# Interface mutations in a minibinder against a DUF3108 protein

The target was a bacterial DUF3108 domain-containing protein.

Target sequence: MDAIKFSLALVLLFSNSNFMDILKFENLLGKHVSTAKDFTGCDFNGNNIQGKNFTMNIYTNDELINKYFYGMKYNFITILTDDQEIIQSITIHFYELINREFYDTFNKDYGKPDHIQVVENRRTVSESFGKGFFQHLKKSTFDLREGTFEENPLYIIWKRKHFQIKAFLRQQNMSEITFSISAD

Starting binder: MEDDADYDLEKLLRAIFSAAELRQLRAILGDDVVVFLLREIERRGPDGVTVTIGDHTFRITPEDVARFRRR

In silico complex, binder last:
């Protein structure tokens, strides 16, 4: 085999290898948690919350091969399984709210969201003041309406045939993206 | 819609974990993951849960969760 043909074959192998590292979290749903090894890069996960009917596996950014999701650095990823270790949901937890660039890039892959839910009204359900070292405690509920990404939504929902994606954009300037088998 | 509540997270964490355990968890996981743990224990743990972090295992009993929820 001449050197030119060998060099071309080598370039194609490297190119395909790097391109095949793009994560498709929806493809992990309904599979045994052991299939997540390809994205986690480790055979053992030592961080979990285990209950009677579920396990919540916790992967910090430092433990994972891929440090970014759609151009944004995430804080940690959680994988919820049932008692048969079958993946029910995967959540990516960010340090900050997703931005317009993330939203536009994400929609190129997943399409237009079905719902963009913006806070219309906030109602305080309970309020208390702590003693000594306690802080003020406040509990609220929200009335939601359809809106736009520019209106700083609380939730964005993509409903698809076999999975749902839900973005939760919390008041503490953090966001979560959840891929799940069933719609909430 | 789900309720969104502001808690004194240090006090809530101390209801479940000792100061030494909290320092360990924070050193291994970081503060944001520890806050996530607390919320998931409250939400999913009324029947009790086992939390495993590295080589350390913490058993959270139904009684622990019940005391936490009453605060």
């Amino acid at each position: 085999m001449d050197a030119i043909k060998f060099s071309l074959a080598l370039v194609l192998l490297f190119s395909n290898s790097n391109f095949m590292d793009i994560l498709k979290f929806e493809n992990l749903l309904g599979k045994h948690v052991s299939t997540a090894k390809d994205f986690t890069g480790c055979d053992f996960n030592g961080n979990n919350i285990q209950g009677k009917n579920f396990t919540m596996n916790i992967y910090t950014n430092d433990e994972l091969i891929n440090k970014y999701f759609y151009g944004m650095k995430y804080n940690f990823i959680t994988i919820l399984t049932d008692d048969q270790e079958i993946i029910q949901s995967i959540t990516i937890h960010f340090y900050e709210l997703i931005n317009r660039e993330f939203y536009d890039t994400f929609n190129k892959d997943y399409g237009k969201p079905d719902h963009i839910q913006v806070v219309e009204n906030r109602r305080t359900v309970s309020e208390s003041f702590g003693k000594g070292f306690f802080q003020h405690l406040k509990k609220s509920t929200f009335d939601l309406r359809e809106g736009t990404f520019e209106e700083n939504p609380l939730y964005i929902i993509w409903k698809r045939k076999h999975f749902q994606i839900k973005a939760f954009l919390r008041q503490q300037n953090m966001s979560e993206i959840t891929f799940s088998i069933s719609a909430d | 819609m789900e309720d969104d509540a502001d808690y004194d997270l240090e006090k809530l964490l101390r209801a479940i974990f000792s100061a030494a355990e909290l320092r360990q968890l924070r050193a291994i996981l970081g503060d944001d993951v520890v806050v996530f743990l607390l919320r998931e224990i409250e939400r999913r743990g009324p029947d009790g849960v086992t939390v495993t972090i590295g080589d350390h295992t913490f058993r959270i009993t139904p009684e622990d969760v019940a005391r936490f929820r009453r605060r």

All structures and binding outcomes described here were predicted by computation, and none was measured in an assay.

## Helix 3 and the paired strand

When the binder mutations D3→E, L29→Y, F36→L and L37→I were modeled together, the complex was destabilized. In the binder's helix 3, F36 had lain against target M56, I58, F76, T78 and H93, whereas leucine reached only F76. Binder I37 kept target I49 but lost I58. In the loops, E3 formed a salt bridge with target K139 and Y29 a hydrogen bond with target N47, but these apparently could not make up for the lost hydrophobic packing.

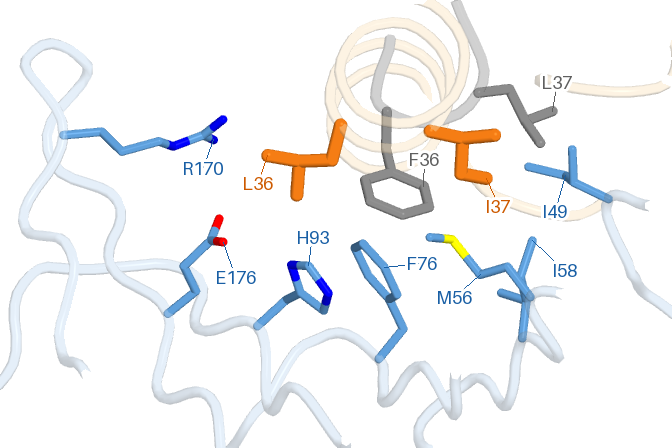
F36→L and L37→I near target I49, I58 and F76, with old side chains gray, new ones orange and target residues blue. Throughout, dashed lines are the polar contacts of just the one model drawn; the text goes by what most predictions agree on, which may be fewer bonds.

G30→S with T52→N left the predicted hold on the target tighter than that of the starting design. Binder position 52, in strand 1, already paired its backbone with target N48, and asparagine added a side-chain hydrogen bond to that residue. Since loop position 30 made no persistent contact before or after, this bond was the likelier cause. Both mutations were carried forward.

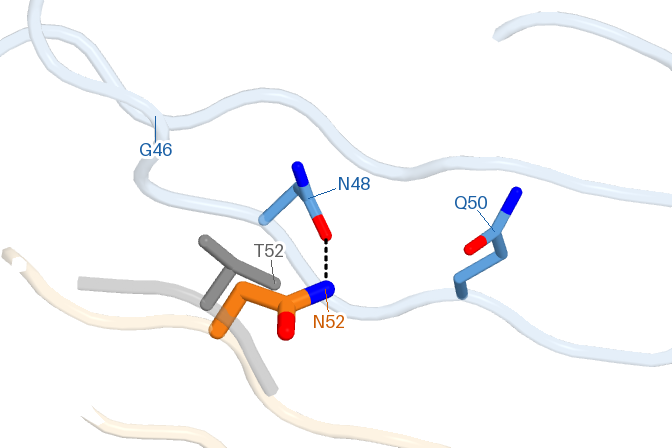
T52→N beside target G46, N48 and Q50.

For D3→K with R44→S, the prediction was reduced binding. In helix 3, R44 had rested against target F54 and L80, while serine instead hydrogen-bonded to the backbone of target K52, and the binder adopted a different pose. Position 3 had no lasting contact in either form, which suggested that arginine's long side chain had helped to seat the helix.

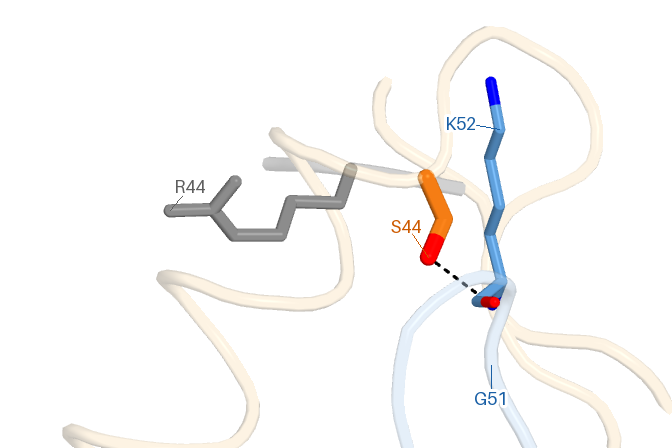
R44→S near target G51 and K52, with the old binder superimposed on the new pose.

Following A5→Q, D6→N, F36→S and L37→V, the modeled complex was far less stable. Binder S36 retained only target F76, and V37 only target I49. The binder shifted, and its D32 lost a hydrogen bond to target N75. Neither loop position engaged the target, so the smaller helix residues probably mattered most, leaving a hydrophobic surface poorly covered.

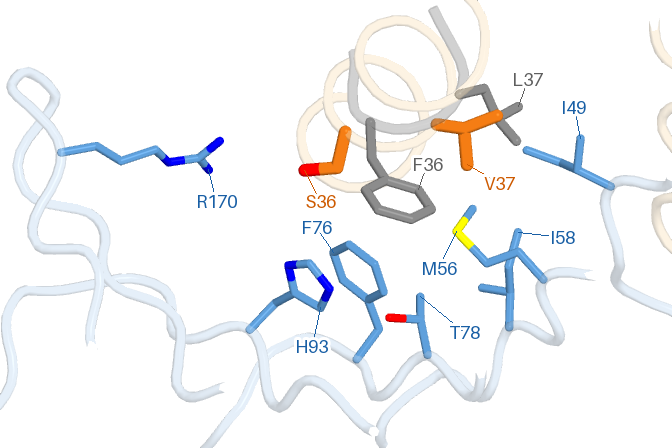
F36→S and L37→V facing target I49, M56, I58 and F76.

## The helix face and the target's phenylalanine loop

According to the model, E2→D, D6→E, L37→I and E40→Q together likely enhanced binding. Here I37 preserved leucine's contacts with target I49 and I58, while position 40 moved from target M56 to I49, and removing a charge beside these nonpolar residues may have helped. Binder D2 only grazed target H136, and E6 stayed free. As the pose shifted, binder L12 met target F133, and binder V35 and R39 met F134. This variant became the best design so far.

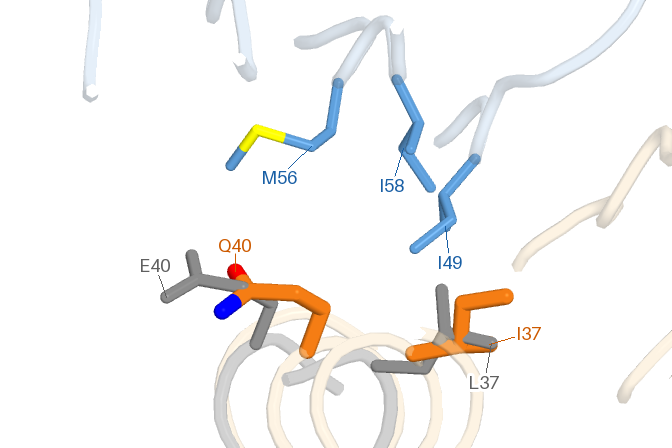
L37→I and E40→Q beside target I49, M56 and I58.

The variant with D2→R, F36→Y and Q40→W behaved in the model as a severely compromised binder. Y36 kept target F76, T78 and H93 but lost M56 and I58, and R2 made no steady contact. W40 spread across target I49, F54, M56 and L80, while binder R44 lost L80 and binder V49 lost F54. The bulky indole may have displaced its neighbors, or the tyrosine hydroxyl may have fitted poorly.

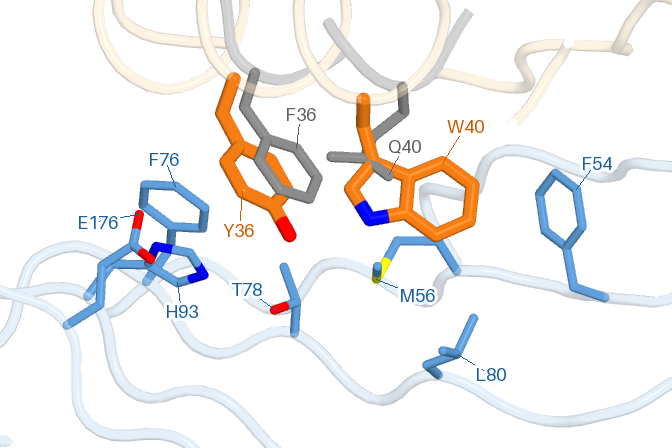
F36→Y and Q40→W among target F54, M56, F76, L80 and H93.

When A5→V, Y7→F, I37→M and R39→H were modeled, the complex was destabilized. The new loop residues had no persistent contacts, and M37 still met target I49 and I58. Histidine kept target F134 but lost F133, perhaps because it was shorter than arginine. The pose also shifted, with binder I41 replacing Q40 against target I49, so no single cause stood out.

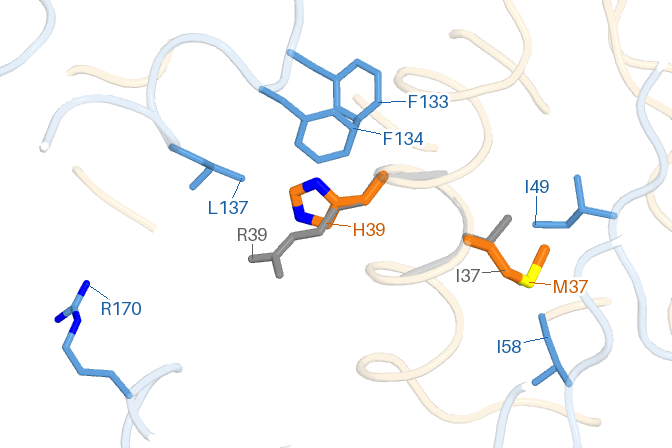
R39→H and I37→M with target I49, I58, F133 and F134.

## Polar contacts at target N48 and N75

V33→M, N52→T and G54→N left the predicted hold much looser than in the best design so far. Threonine kept the backbone pairing with target N48 but gave up the side-chain hydrogen bond, again suggesting that this bond mattered. Binder M33 added target T60 to its F76 contact, and N54 retained the backbone bond to target N47. The binder also shifted, separating its D32 from target N75 and its V35 and R39 from target F134.

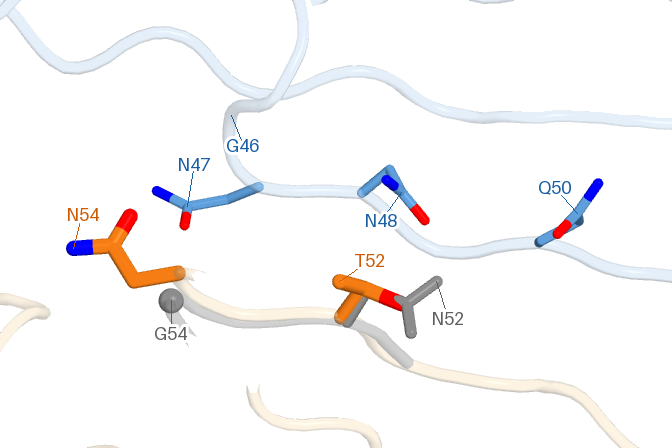
N52→T and G54→N alongside target N47 and N48.

For D32→E with N52→H, the prediction was essentially unchanged binding, and neither mutation was kept. Histidine, which like asparagine can donate and accept hydrogen bonds, preserved the backbone and side-chain bonds to target N48 and also lay against it. Binder E32 lost the bond to target N75 and only brushed that region, so this bond seemed dispensable or its loss was offset.

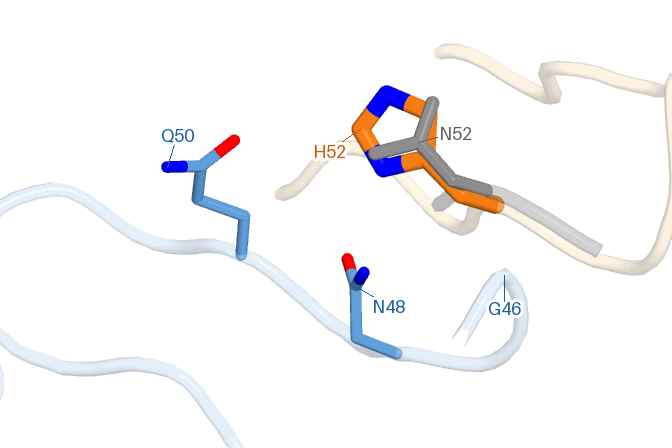
N52→H beside target G46, N48 and Q50.

## Hydrophobic and charged contacts along helix 3

Following F36→L, L38→A, R44→L and V49→H, the computed complex was much less stable. L36 again reached only target F76, A38 lost target F133, and L44 lost target F54 and L80. On the binder's strand, H49 kept target I49 and F54 but not Q50. The shifted binder gained a salt bridge from E6 to target R122 but lost contacts with target N75 and F134. The widespread loss of packing probably outweighed the new charge pair.

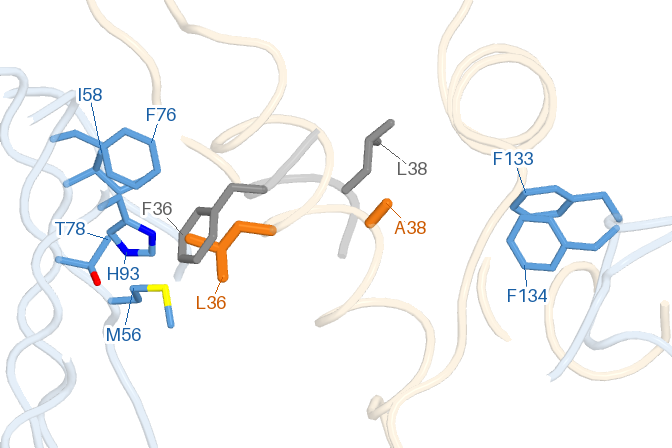
F36→L and L38→A near target M56, F76, F133 and F134.

According to the model, L12→K, R39→E and Q40→E likely had little net effect on binding, and they were not retained. Binder R39 had sat near the like-charged target R170. Glutamate formed a salt bridge there and kept target F134, but lost F133. In helix 1, K12 also left target F133 and only skimmed Q135, while E40 stayed against target I49 in the shifted pose. Better charge pairing may have been balanced by poorer packing.

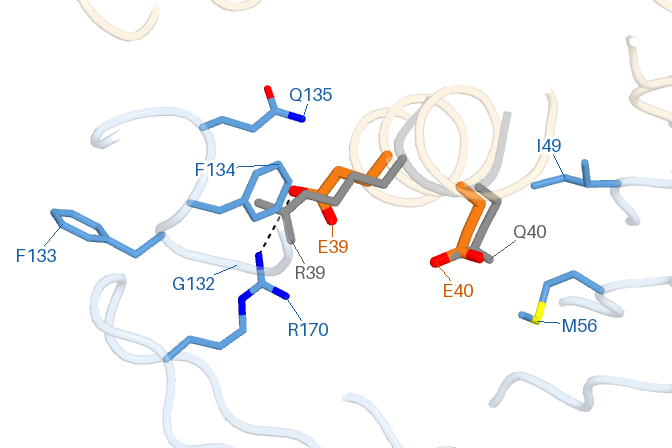
R39→E and Q40→E with target I49, F133, F134 and R170.

## The edge and face of the target's sheet

The variant with D2→Q, T50→S and I53→V behaved in the model much like the best design so far, which it did not replace. Binder position 50 bonded to target Q50 through the backbone, which plausibly explained why serine was tolerated. The shorter V53 made only marginal contact with target N47, and Q2 lost a faint contact with target H136.

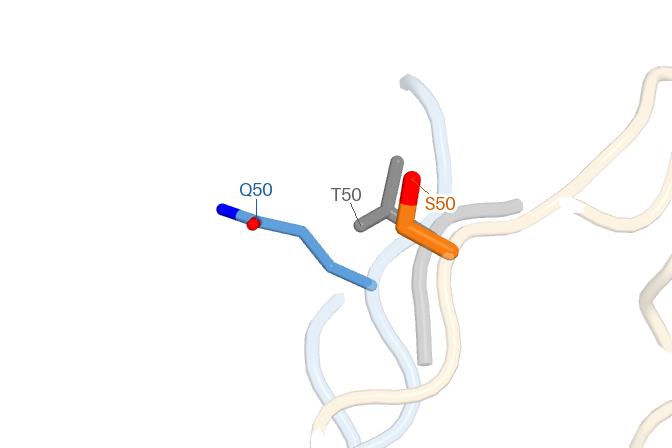
T50→S opposite target Q50.

When F36→I and G48→K were modeled, the complex was strongly destabilized. The binder could not be placed reliably, so no new contacts could be read. A β-branched isoleucine may have been unable to cover the surface beneath the phenylalanine ring, although replacing a flexible loop glycine close to target G51 could also have been responsible.

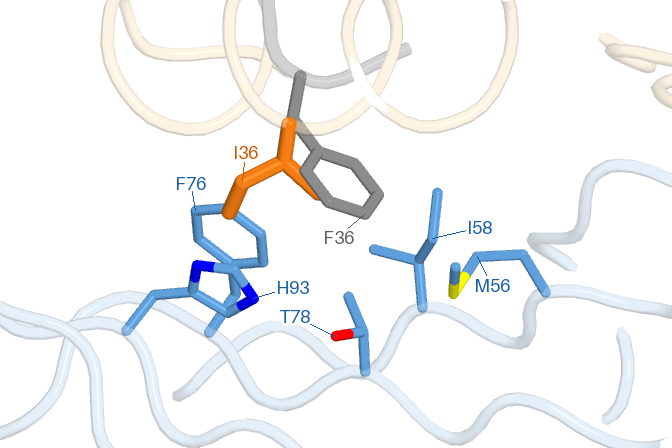
F36→I near target M56, I58, F76, T78 and H93, with the variant superimposed on the earlier pose.

V35→R, R39→W, T50→R and N52→W left the predicted hold on the target looser. The backbone pairing with target Q50 and N48 survived, but W52 lay against N48 without a side-chain hydrogen bond. In the helix, R35 traded target F134 for a glancing contact with F133, and W39 kept only F134. Either the missing bond or the reduced contact with this loop could have contributed.

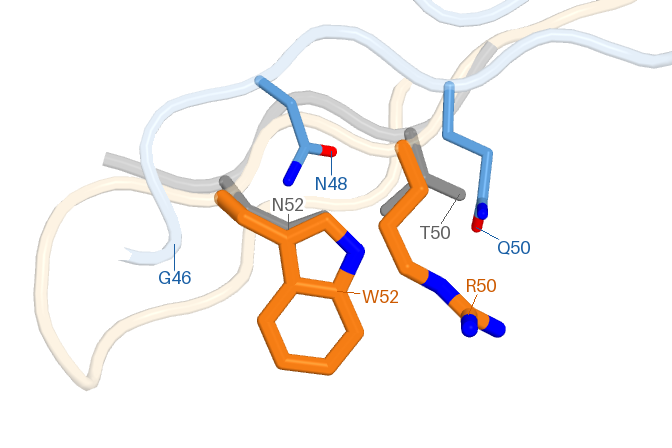
N52→W and T50→R beside target G46, N48 and Q50.

## The helices around the interface

For K11→A, L22→V and V34→L, the prediction was enhanced binding, and all three were kept. These positions, in binder helices 1, 2 and 3 respectively, had no persistent target contact before or after mutation, so the contacts did not explain the gain. An indirect effect on helix stability or internal packing was possible.

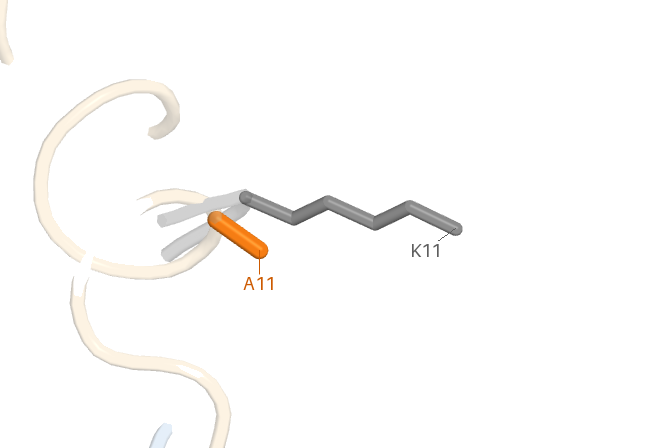
K11→A, with no target residue close enough to be drawn.

## What the target favored

This variant was the best design overall, with a confidently modeled interface and far better predicted binding than the start. It carried E2→D, D6→E, K11→A, L22→V, G30→S, V34→L, L37→I, E40→Q and T52→N.

Final binder: MDDDAEYDLEALLRAIFSAAEVRQLRAILSDDVLVFILRQIERRGPDGVTVNIGDHTFRITPEDVARFRRR

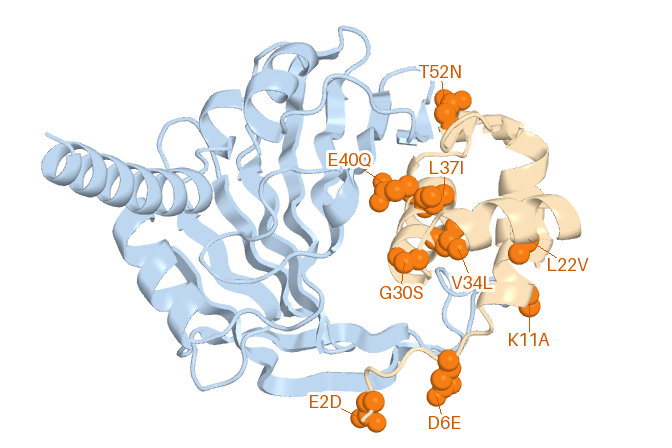
The final complex, with the target pale blue, the binder pale orange and side chains that differ from the start as orange spheres.

The predictions favored phenylalanine at binder position 36, spanning target M56, I58, F76, T78 and H93. Every variant with leucine, serine, isoleucine or tyrosine there fared worse, although each also carried other mutations. Around it, the preferred designs had an aliphatic residue at 37 reaching both target I49 and I58, and arginine at 44 against target F54 and L80. In the final design, binder Y7, L12, L38, R39 and E42 also covered the target loop bearing F133 and F134.

Along the strand, the predictions favored backbone pairing of binder positions 50 and 52 with target Q50 and N48, together with a side chain at 52, asparagine or histidine, that hydrogen-bonded to N48. They argued against shrinking the helix's contact residues, and against the combinations that introduced tryptophan at 39, 40 or 52. New salt bridges brought no net predicted gain when hydrophobic contacts were lost alongside them.